The surface this binder covers is a patch of strands plus a short loop on the small ribosomal subunit protein bS6 from an unclassified Akkermansia. Much of the patch is greasy or aromatic (L32, V68, Y85, L112, Y114), with charge supplied by E30, E66, R71 and K116, and Y75 standing on the loop. The binder is a nanobody, a single antibody domain that reaches its target mainly through three loops, CDR1 to CDR3.

Target: MAIIAPYLPARCVPFARHISNYNKTMRNYEALIVFNMKGTETTVEELINSVAATMKEEGADITATENVGRREFAYESHHLAAGQYVTYTFTADPSAIKTIRERLRLNPQIHLQYYKLIG

Starting binder: QVKLQQSGGGLVQPGGSLRLSCAASESDLLILEGGWYRQAPGNQRELVATINYYGTTNYADSVKGRFTISRDNAKNTVYLQMNNLEPGDTAVYYCNLFVALPSMKLGDYWGQGTQVTVSS

Modelled complex:
Amino acid sequence: MAIIAPYLPARCVPFARHISNYNKTMRNYEALIVFNMKGTETTVEELINSVAATMKEEGADITATENVGRREFAYESHHLAAGQYVTYTFTADPSAIKTIRERLRLNPQIHLQYYKLIG
Amino acid sequence: QVKLQQSGGGLVQPGGSLRLSCAASESDLLILEGGWYRQAPGNQRELVATINYYGTTNYADSVKGRFTISRDNAKNTVYLQMNNLEPGDTAVYYCNLFVALPSMKLGDYWGQGTQVTVSS
Repeated sequence: MAIIAPYLPARCVPFARHISNYNKTMRNYEALIVFNMKGTETTVEELINSVAATMKEEGADITATENVGRREFAYESHHLAAGQYVTYTFTADPSAIKTIRERLRLNPQIHLQYYKLIG
Repeated sequence: QVKLQQSGGGLVQPGGSLRLSCAASESDLLILEGGWYRQAPGNQRELVATINYYGTTNYADSVKGRFTISRDNAKNTVYLQMNNLEPGDTAVYYCNLFVALPSMKLGDYWGQGTQVTVSS
């Protein structure tokens, strides 16, 4: 469809909806990302920045990042895996969350992803 | 403050079964990792089983195939099913829940302990 002007659901109309920020419904999210630090020489900062870059590529506007803490997982006598817990506060279109999650799932150093809609 | 309530222990004959429960008092927390530990008199506390957010489990070699850890997120509860119990399983069992609170702050909580006694 080349023209959407006839359908204008509000002042956030199809013309505005399609061409500008009107087409995005930016919502506030918080993500908890847990990095597995086992066997890696990549720094926490590098991991944090890598995730932030992925989020930004998918249209997220990151407003805060917090390194919440580190905790070792003691599940074997010879292996201790440490988790690094980081939160990202950001705005994004809800559709971007699925894409971000899928892309980050490919990162073997990410142990856990949890997303929360703030409002 | 989050409190953990343990239940399910007791006295059982060798070969018997028990199911331990560990329930968090708060409803809006996220269990990041659940674990069961045990301590026999004169010994250090040892790890028995863990379960992560996705349900992935790990077990001490001494209990593999006999014990099963599970979780019920709707009830904020972690379970330990103990089958084919042996006298060497006699100990006080403690649950540990590592959680994210609604504020995304992290909390590490321990249950009060429950006695499991396996005697002939």

At the start, CDR1 placed L30 against the target's Y114, L32 against the target's L32 and Y85, and E33 in a salt bridge with R71. CDR2 covered L112 and Y75, and CDR3 spread across the strands. Each step below altered the incumbent, the best design so far. Structures and outcomes alike are a computational model's predictions; nobody measured them.

## Step 1: Y53H

As a variant of the incumbent, Y53H was predicted to be a weaker binder of the target. Y53, in CDR2, rested against the target's L112, and H53 still did. Histidine is smaller and more polar than tyrosine, so it probably suited that greasy leucine less well. Y53 stayed.

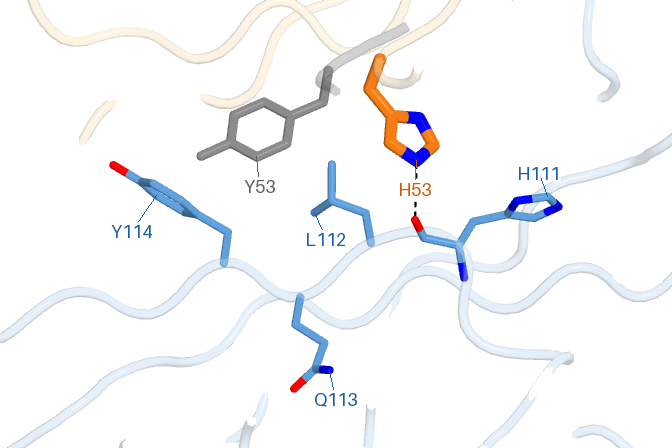
Y53H beside the target's L112, with the old side chain in gray, the new one in orange and the target's residues in blue. Here and below, any dashes link polar atoms that lie close in one sampled model; the description keeps to bonds found in a majority of the models.

## Step 2: L32N

The change modelled here was L32N in CDR1, and it appeared to impair binding badly. The binder's L32 had sat against the target's own L32 and Y85. For N32 the model offered no placement it could trust, so there were no new contacts to compare. A likely reason is that asparagine's polar side chain is a poor partner for a greasy patch. L32 was kept.

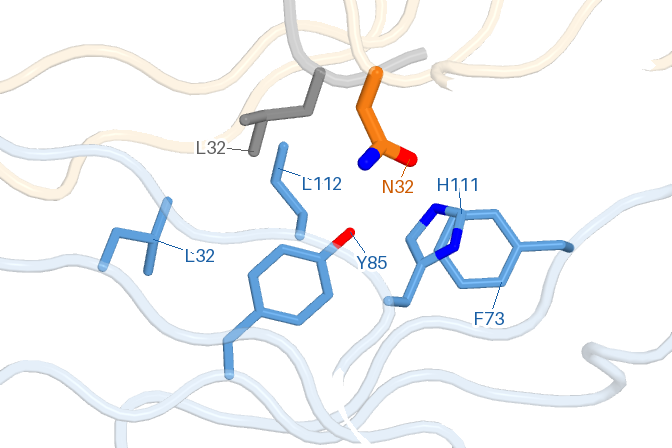
L32N in CDR1, near the target's L32 and Y85.

## Step 3: F98I

With F98I, in CDR3, the predicted association with the target seemed to deteriorate sharply. F98 had lain against R71 and Y85 of the target. The variant came back without a reliable pose. Isoleucine is greasy too, but it lacks the flat aromatic ring, which may be what those two neighbors favored. The incumbent remained the starting design.

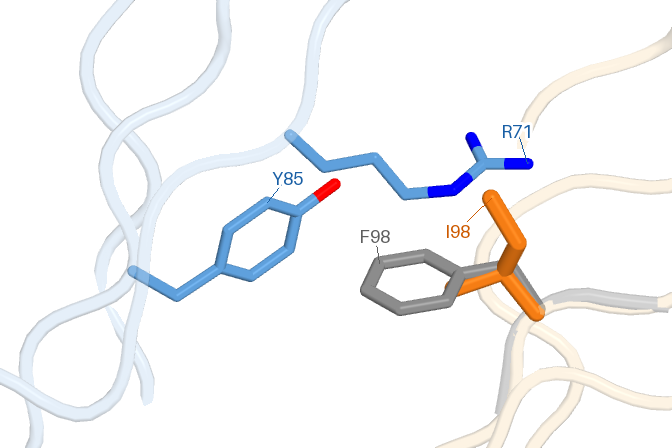
F98I laid onto the earlier design's pose, with the target's R71 and Y85.

## Step 4: L30F

Next came L30F in CDR1. Predicted call: it did next to nothing to binding. Both L30 and F30 touched the target's Y114. Elsewhere, the binder's D28 gained a salt bridge with K116 and M104 reached A31 and T87, while N96 lost its hydrogen bond to R71 and P102 its backbone hydrogen bond to K116. Those gains and losses may have offset each other. The change was not carried forward.

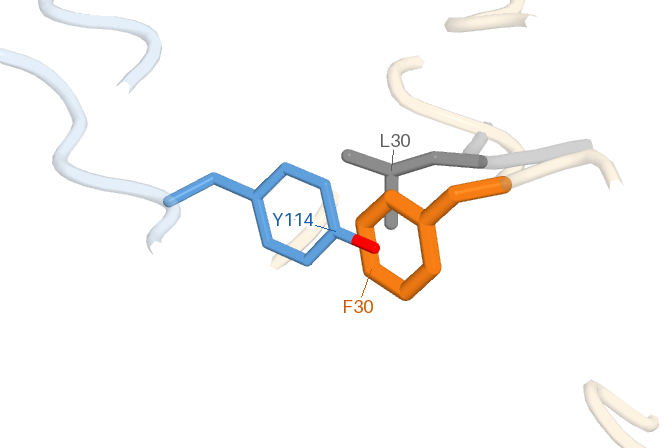
L30F in CDR1, facing the target's Y114.

## Step 5: L106Y

Carrying L106Y, the complex was predicted to be far less stable than the incumbent. L106, in CDR3, had nestled against V68 and Y85 of the target. The model could not settle on a pose for Y106. Tyrosine is bulkier and carries a polar hydroxyl, and either trait might have been unwelcome there. L106 stayed.

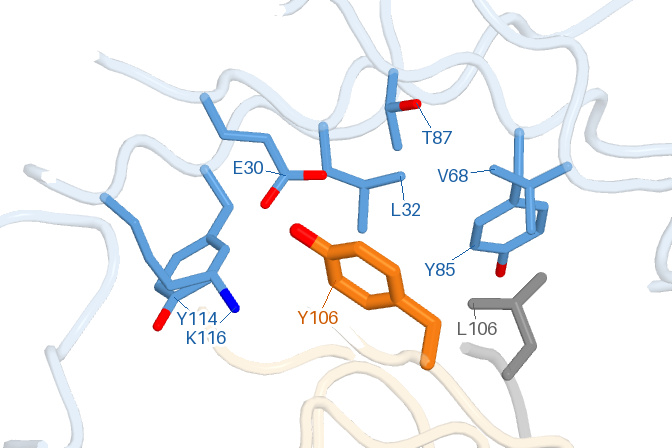
L106Y in CDR3, among target residues including V68 and Y85.

## Step 6: N58H

As a variant of the incumbent, N58H was predicted to be a stronger binder of the target. Position 58, in CDR2, touched the target's Y75 before and after. Histidine brings an aromatic ring to meet that tyrosine, which plausibly made the contact more favorable. N58H was carried forward in the new incumbent.

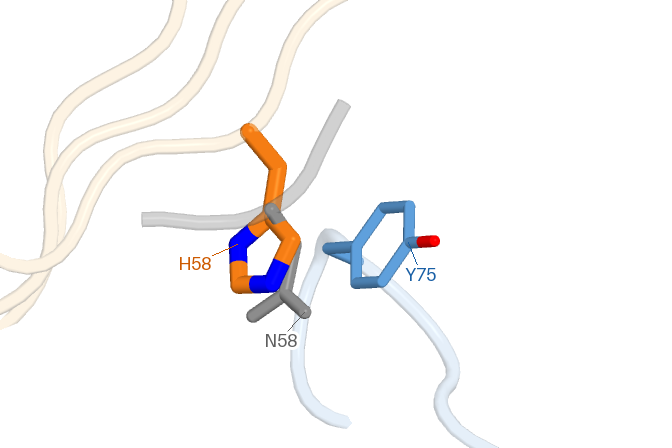
N58H in CDR2, against the target's Y75.

## Step 7: L106I

The next change modelled was L106I, and it appeared to impair binding. I106 kept the neighbors of L106, V68 and Y85, and added the target's G69. The contacts alone therefore don't explain the loss. Isoleucine has the same size and greasiness but branches differently, so shape may have mattered. L106 was retained.

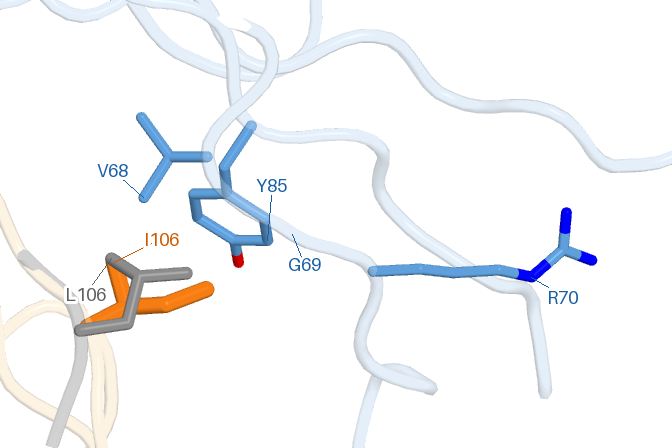
L106I in CDR3, with the target's V68, G69 and Y85.

## Step 8: A100L

With A100L, in CDR3, the predicted association with the target seemed to improve. A100 had made only slight contact with the target's L32; L100 lay against both L32 and Y114. The binder's M104 gave up its contacts with those same two residues, while its K105 gained a salt bridge with E66. The larger greasy side chain probably filled space that alanine left open. A100L joined N58H in the incumbent.

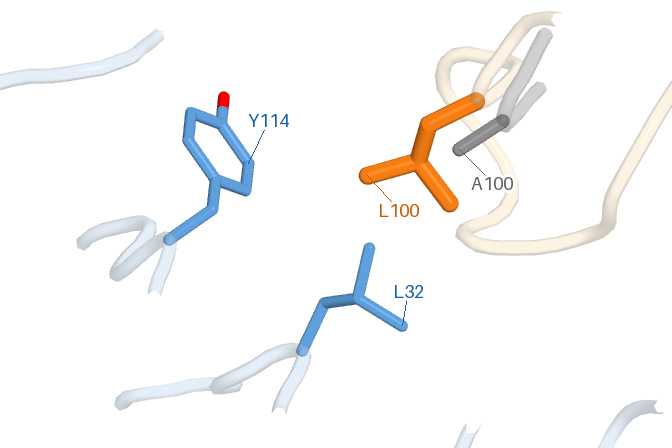
A100L in CDR3, beside the target's L32 and Y114.

## Step 9: E33D, T50I, N52T, T56S

This step combined E33D in CDR1 with T50I, N52T and T56S in CDR2. Predicted call: together they enhanced binding. E33 had held a salt bridge with R71 and a hydrogen bond to the backbone of A74; the shorter D33 kept only faint contact with Y75. I50 stayed on Y75, as T50 had been, and T52 now joined it, where N52 had only grazed H111. Residue 56 had no steady contact either way.

The binder's L47 also let go of Y75, and N96 lost its hydrogen bond to R71. Better packing on Y75 may have outweighed these losses, but the step cannot say which change helped. All four were carried forward.

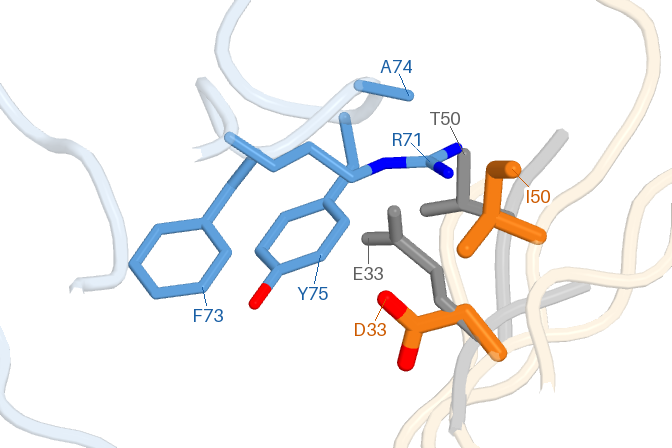
E33D and T50I, near the target's R71, A74 and Y75.

## Step 10: L30F

L30F was tried again, now on the updated incumbent. Carrying it, the complex was predicted to be far less stable. This time F30 lost steady contact with Y114, the binder's L32 let go of the target's L32, and Y54 lost its hydrogen bond to the backbone of Q113. L100 now shared Y114, so there may have been less room for a bulky ring. L30 stayed.

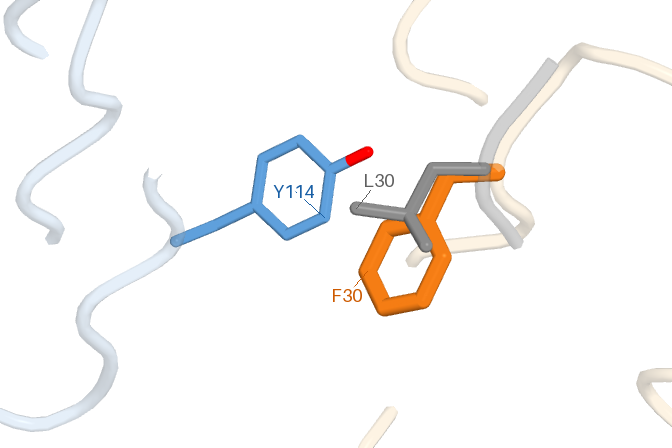
L30F in the updated binder, with the target's Y114.

## Step 11: L32E, Y53F, H58V, L100R

As a variant of the incumbent, the combination of L32E, Y53F, H58V and L100R was predicted to be a far weaker binder. L32 and L100 had both touched the target's L32, Y53 had covered L112, and H58 had met Y75. No dependable pose emerged for the variant. Putting charges at 32 and 100, against greasy neighbors, is a plausible cause, though the four changes were never separated. None was kept.

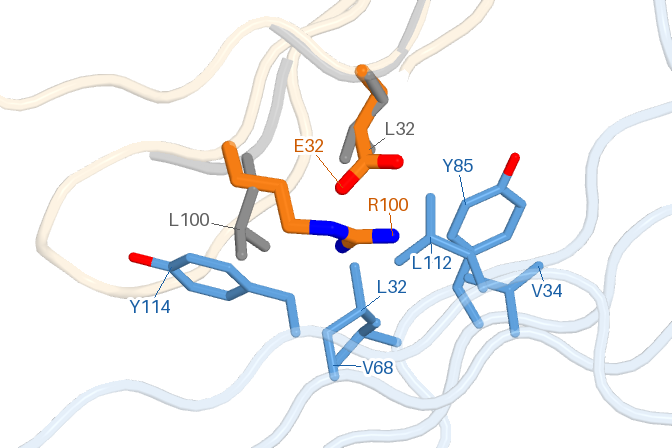
L100R and L32E laid onto the earlier design's pose, near the target's L32, Y85 and Y114.

## Step 12: T52P

The change modelled here was T52P in CDR2, and it appeared to impair binding severely. T52 had rested on Y75; P52 had no steady contact with the target, and nearby Y54 lost its hydrogen bond to the backbone of Q113. Proline stiffens the chain, which may have disturbed the loop. T52 was retained.

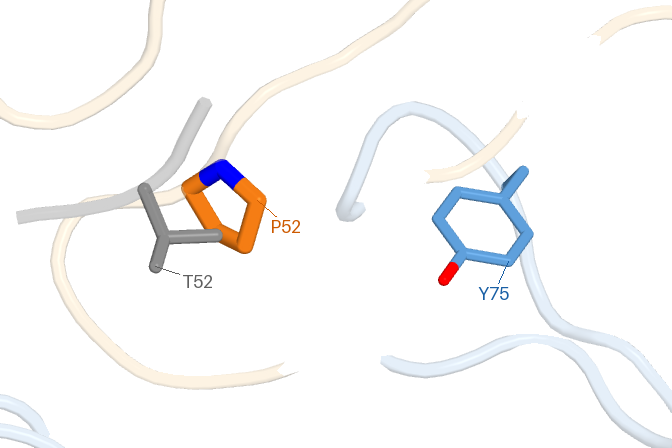
T52P in CDR2, with the target's Y75.

## Step 13: T52N, H58N, L100A, M104F

With T52N, H58N, L100A and M104F together, the predicted association seemed to deteriorate greatly. H58N and L100A undid two earlier changes: N58 only grazed Y75, and A100 lost its hold on L32 and Y114. N52 stayed on Y75. F104 kept M104's contacts with E30, A31 and T87 and added L32 and Y114.

D28 gained a salt bridge with K116, but P102 lost its backbone hydrogen bond to that lysine. The new contacts apparently didn't make up for what was lost, and no single change can be blamed. The incumbent stood.

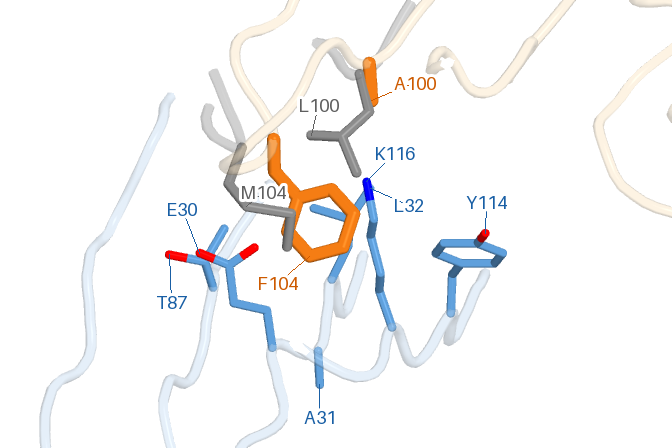
M104F and L100A in CDR3, among the target's E30, L32 and Y114.

## Step 14: T52S, Y53F, Y54F, F98Y

This step joined T52S, Y53F and Y54F in CDR2 with F98Y in CDR3. Predicted call: the set reduced binding drastically. T52 had touched Y75, Y53 and Y54 had covered L112, and F98 had lain on R71 and Y85. The model gave no trustworthy pose. Y54F removed the hydroxyl that had bonded to the backbone of Q113, which may have contributed, but the changes came as a group. None was adopted.

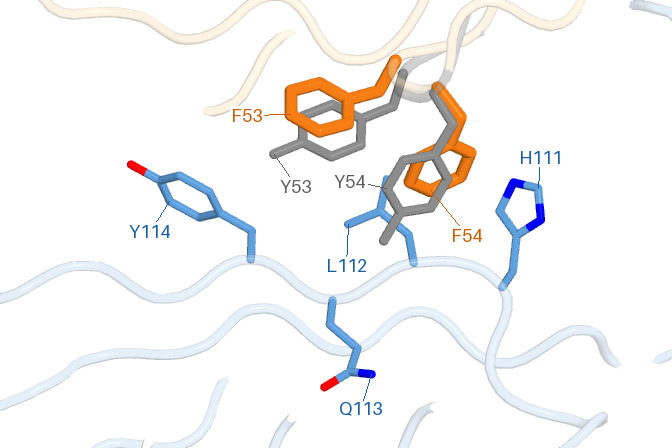
Y54F and Y53F laid onto the earlier design's pose, near the target's L112 and Q113.

## Step 15: L30M, I50L, F98L, L106F

Carrying L30M, I50L, F98L and L106F, the complex was predicted to be far less stable than the incumbent. The original residues had met Y114, Y75, R71 with Y85, and V68 with Y85, in that order. The variant's pose was too uncertain to read. Every replacement was still greasy, so shape may have counted as much as greasiness. The incumbent was unchanged.

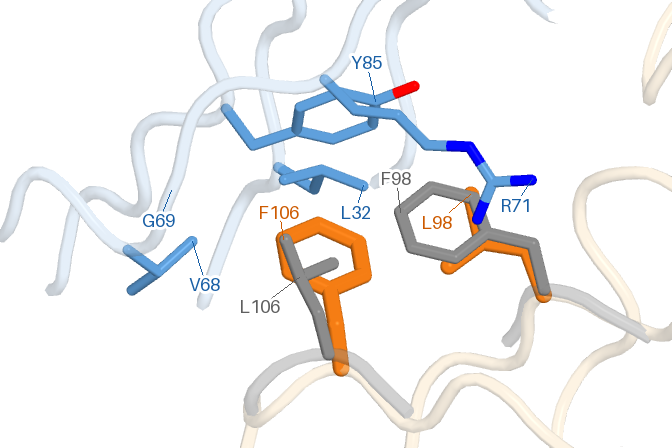
L106F and F98L laid onto the earlier design's pose, with the target's V68, R71 and Y85.

## Step 16: L32E, Y54N, H58F, F98I

As a variant of the incumbent, the set of L32E, Y54N, H58F and F98I was predicted to be a far weaker binder. It replaced the residues facing the target's L32 and Y85, L112 and Q113, Y75, and R71. Again there was no pose to rely on. E32 would have set a negative charge among greasy residues, a likely problem, but its share of the loss is unknown. All four were dropped.

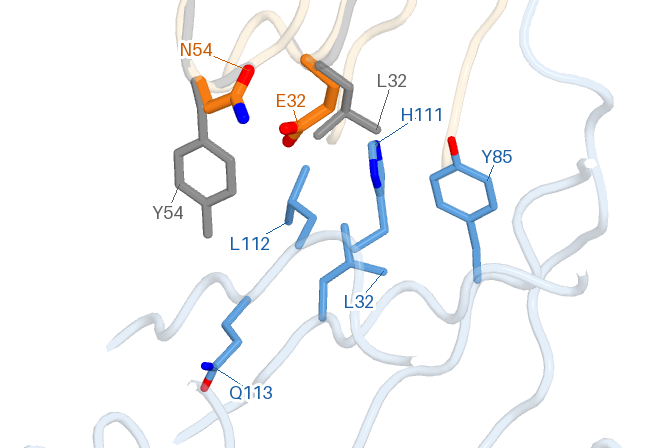
L32E and Y54N laid onto the earlier design's pose, near the target's L32, Y85, L112 and Q113.

## Step 17: Y54W

The change modelled was Y54W in CDR2, and it appeared to impair binding severely. Y54 had touched L112 and bonded to the backbone of Q113. W54 shifted to H111, touching it and bonding to its backbone. The larger side chain probably could not keep tyrosine's place. Y54 stayed.

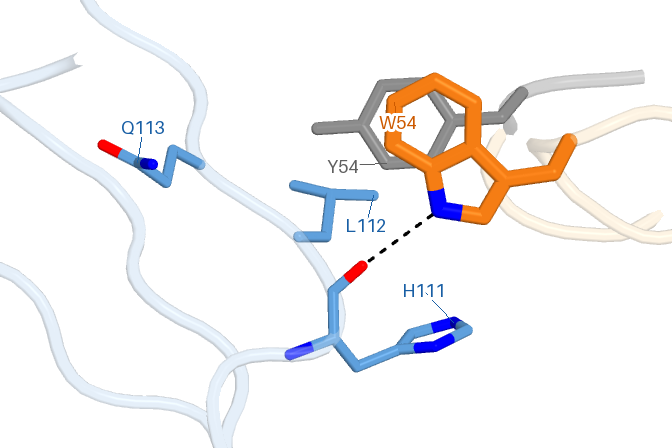
Y54W in CDR2, beside the target's H111, L112 and Q113.

## What this target wants from a binder

The best design was the incumbent set at step 9, carrying N58H, A100L, E33D, T50I, N52T and T56S. Its predicted binding was far better than the starting design's.

Final binder: QVKLQQSGGGLVQPGGSLRLSCAASESDLLILDGGWYRQAPGNQRELVAIITYYGSTHYADSVKGRFTISRDNAKNTVYLQMNNLEPGDTAVYYCNLFVLLPSMKLGDYWGQGTQVTVSS

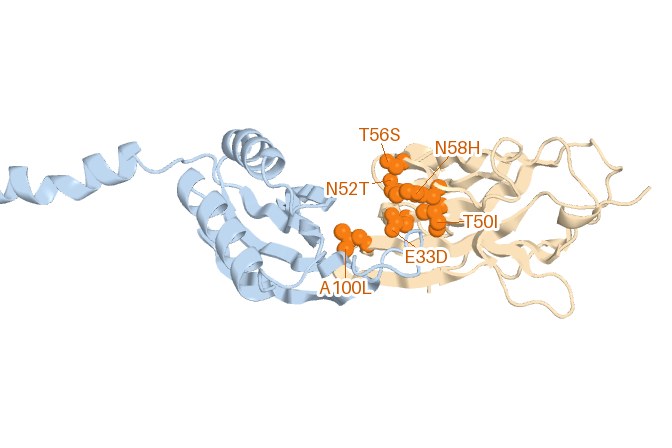
The whole final complex, with the target in pale blue, the binder in pale orange and the side chains that differ from the start as orange spheres.

The predictions favor a greasy core: leucine at 32 and 106, phenylalanine at 98 and leucine at 100, set against the target's L32, V68, Y85 and Y114. At 106, even isoleucine cost something. At 32, polar asparagine did badly alone, and glutamate appeared only in failing groups.

CDR2 favors tyrosine at 53 and 54, covering L112, with Y54 also bonding to the backbone of Q113. For Y75, histidine at 58 helped on its own; I50 and T52 arrived in a successful group, so their separate value is unproven. Proline at 52 is best avoided. Leucine at 30 is the safer choice, since phenylalanine was neutral in one background and harmful in another.

Charge seems best left to the edges, where D108 pairs with R71 and K105 with E66. The salt bridge from E33 proved dispensable, at least alongside the changes that came with its loss.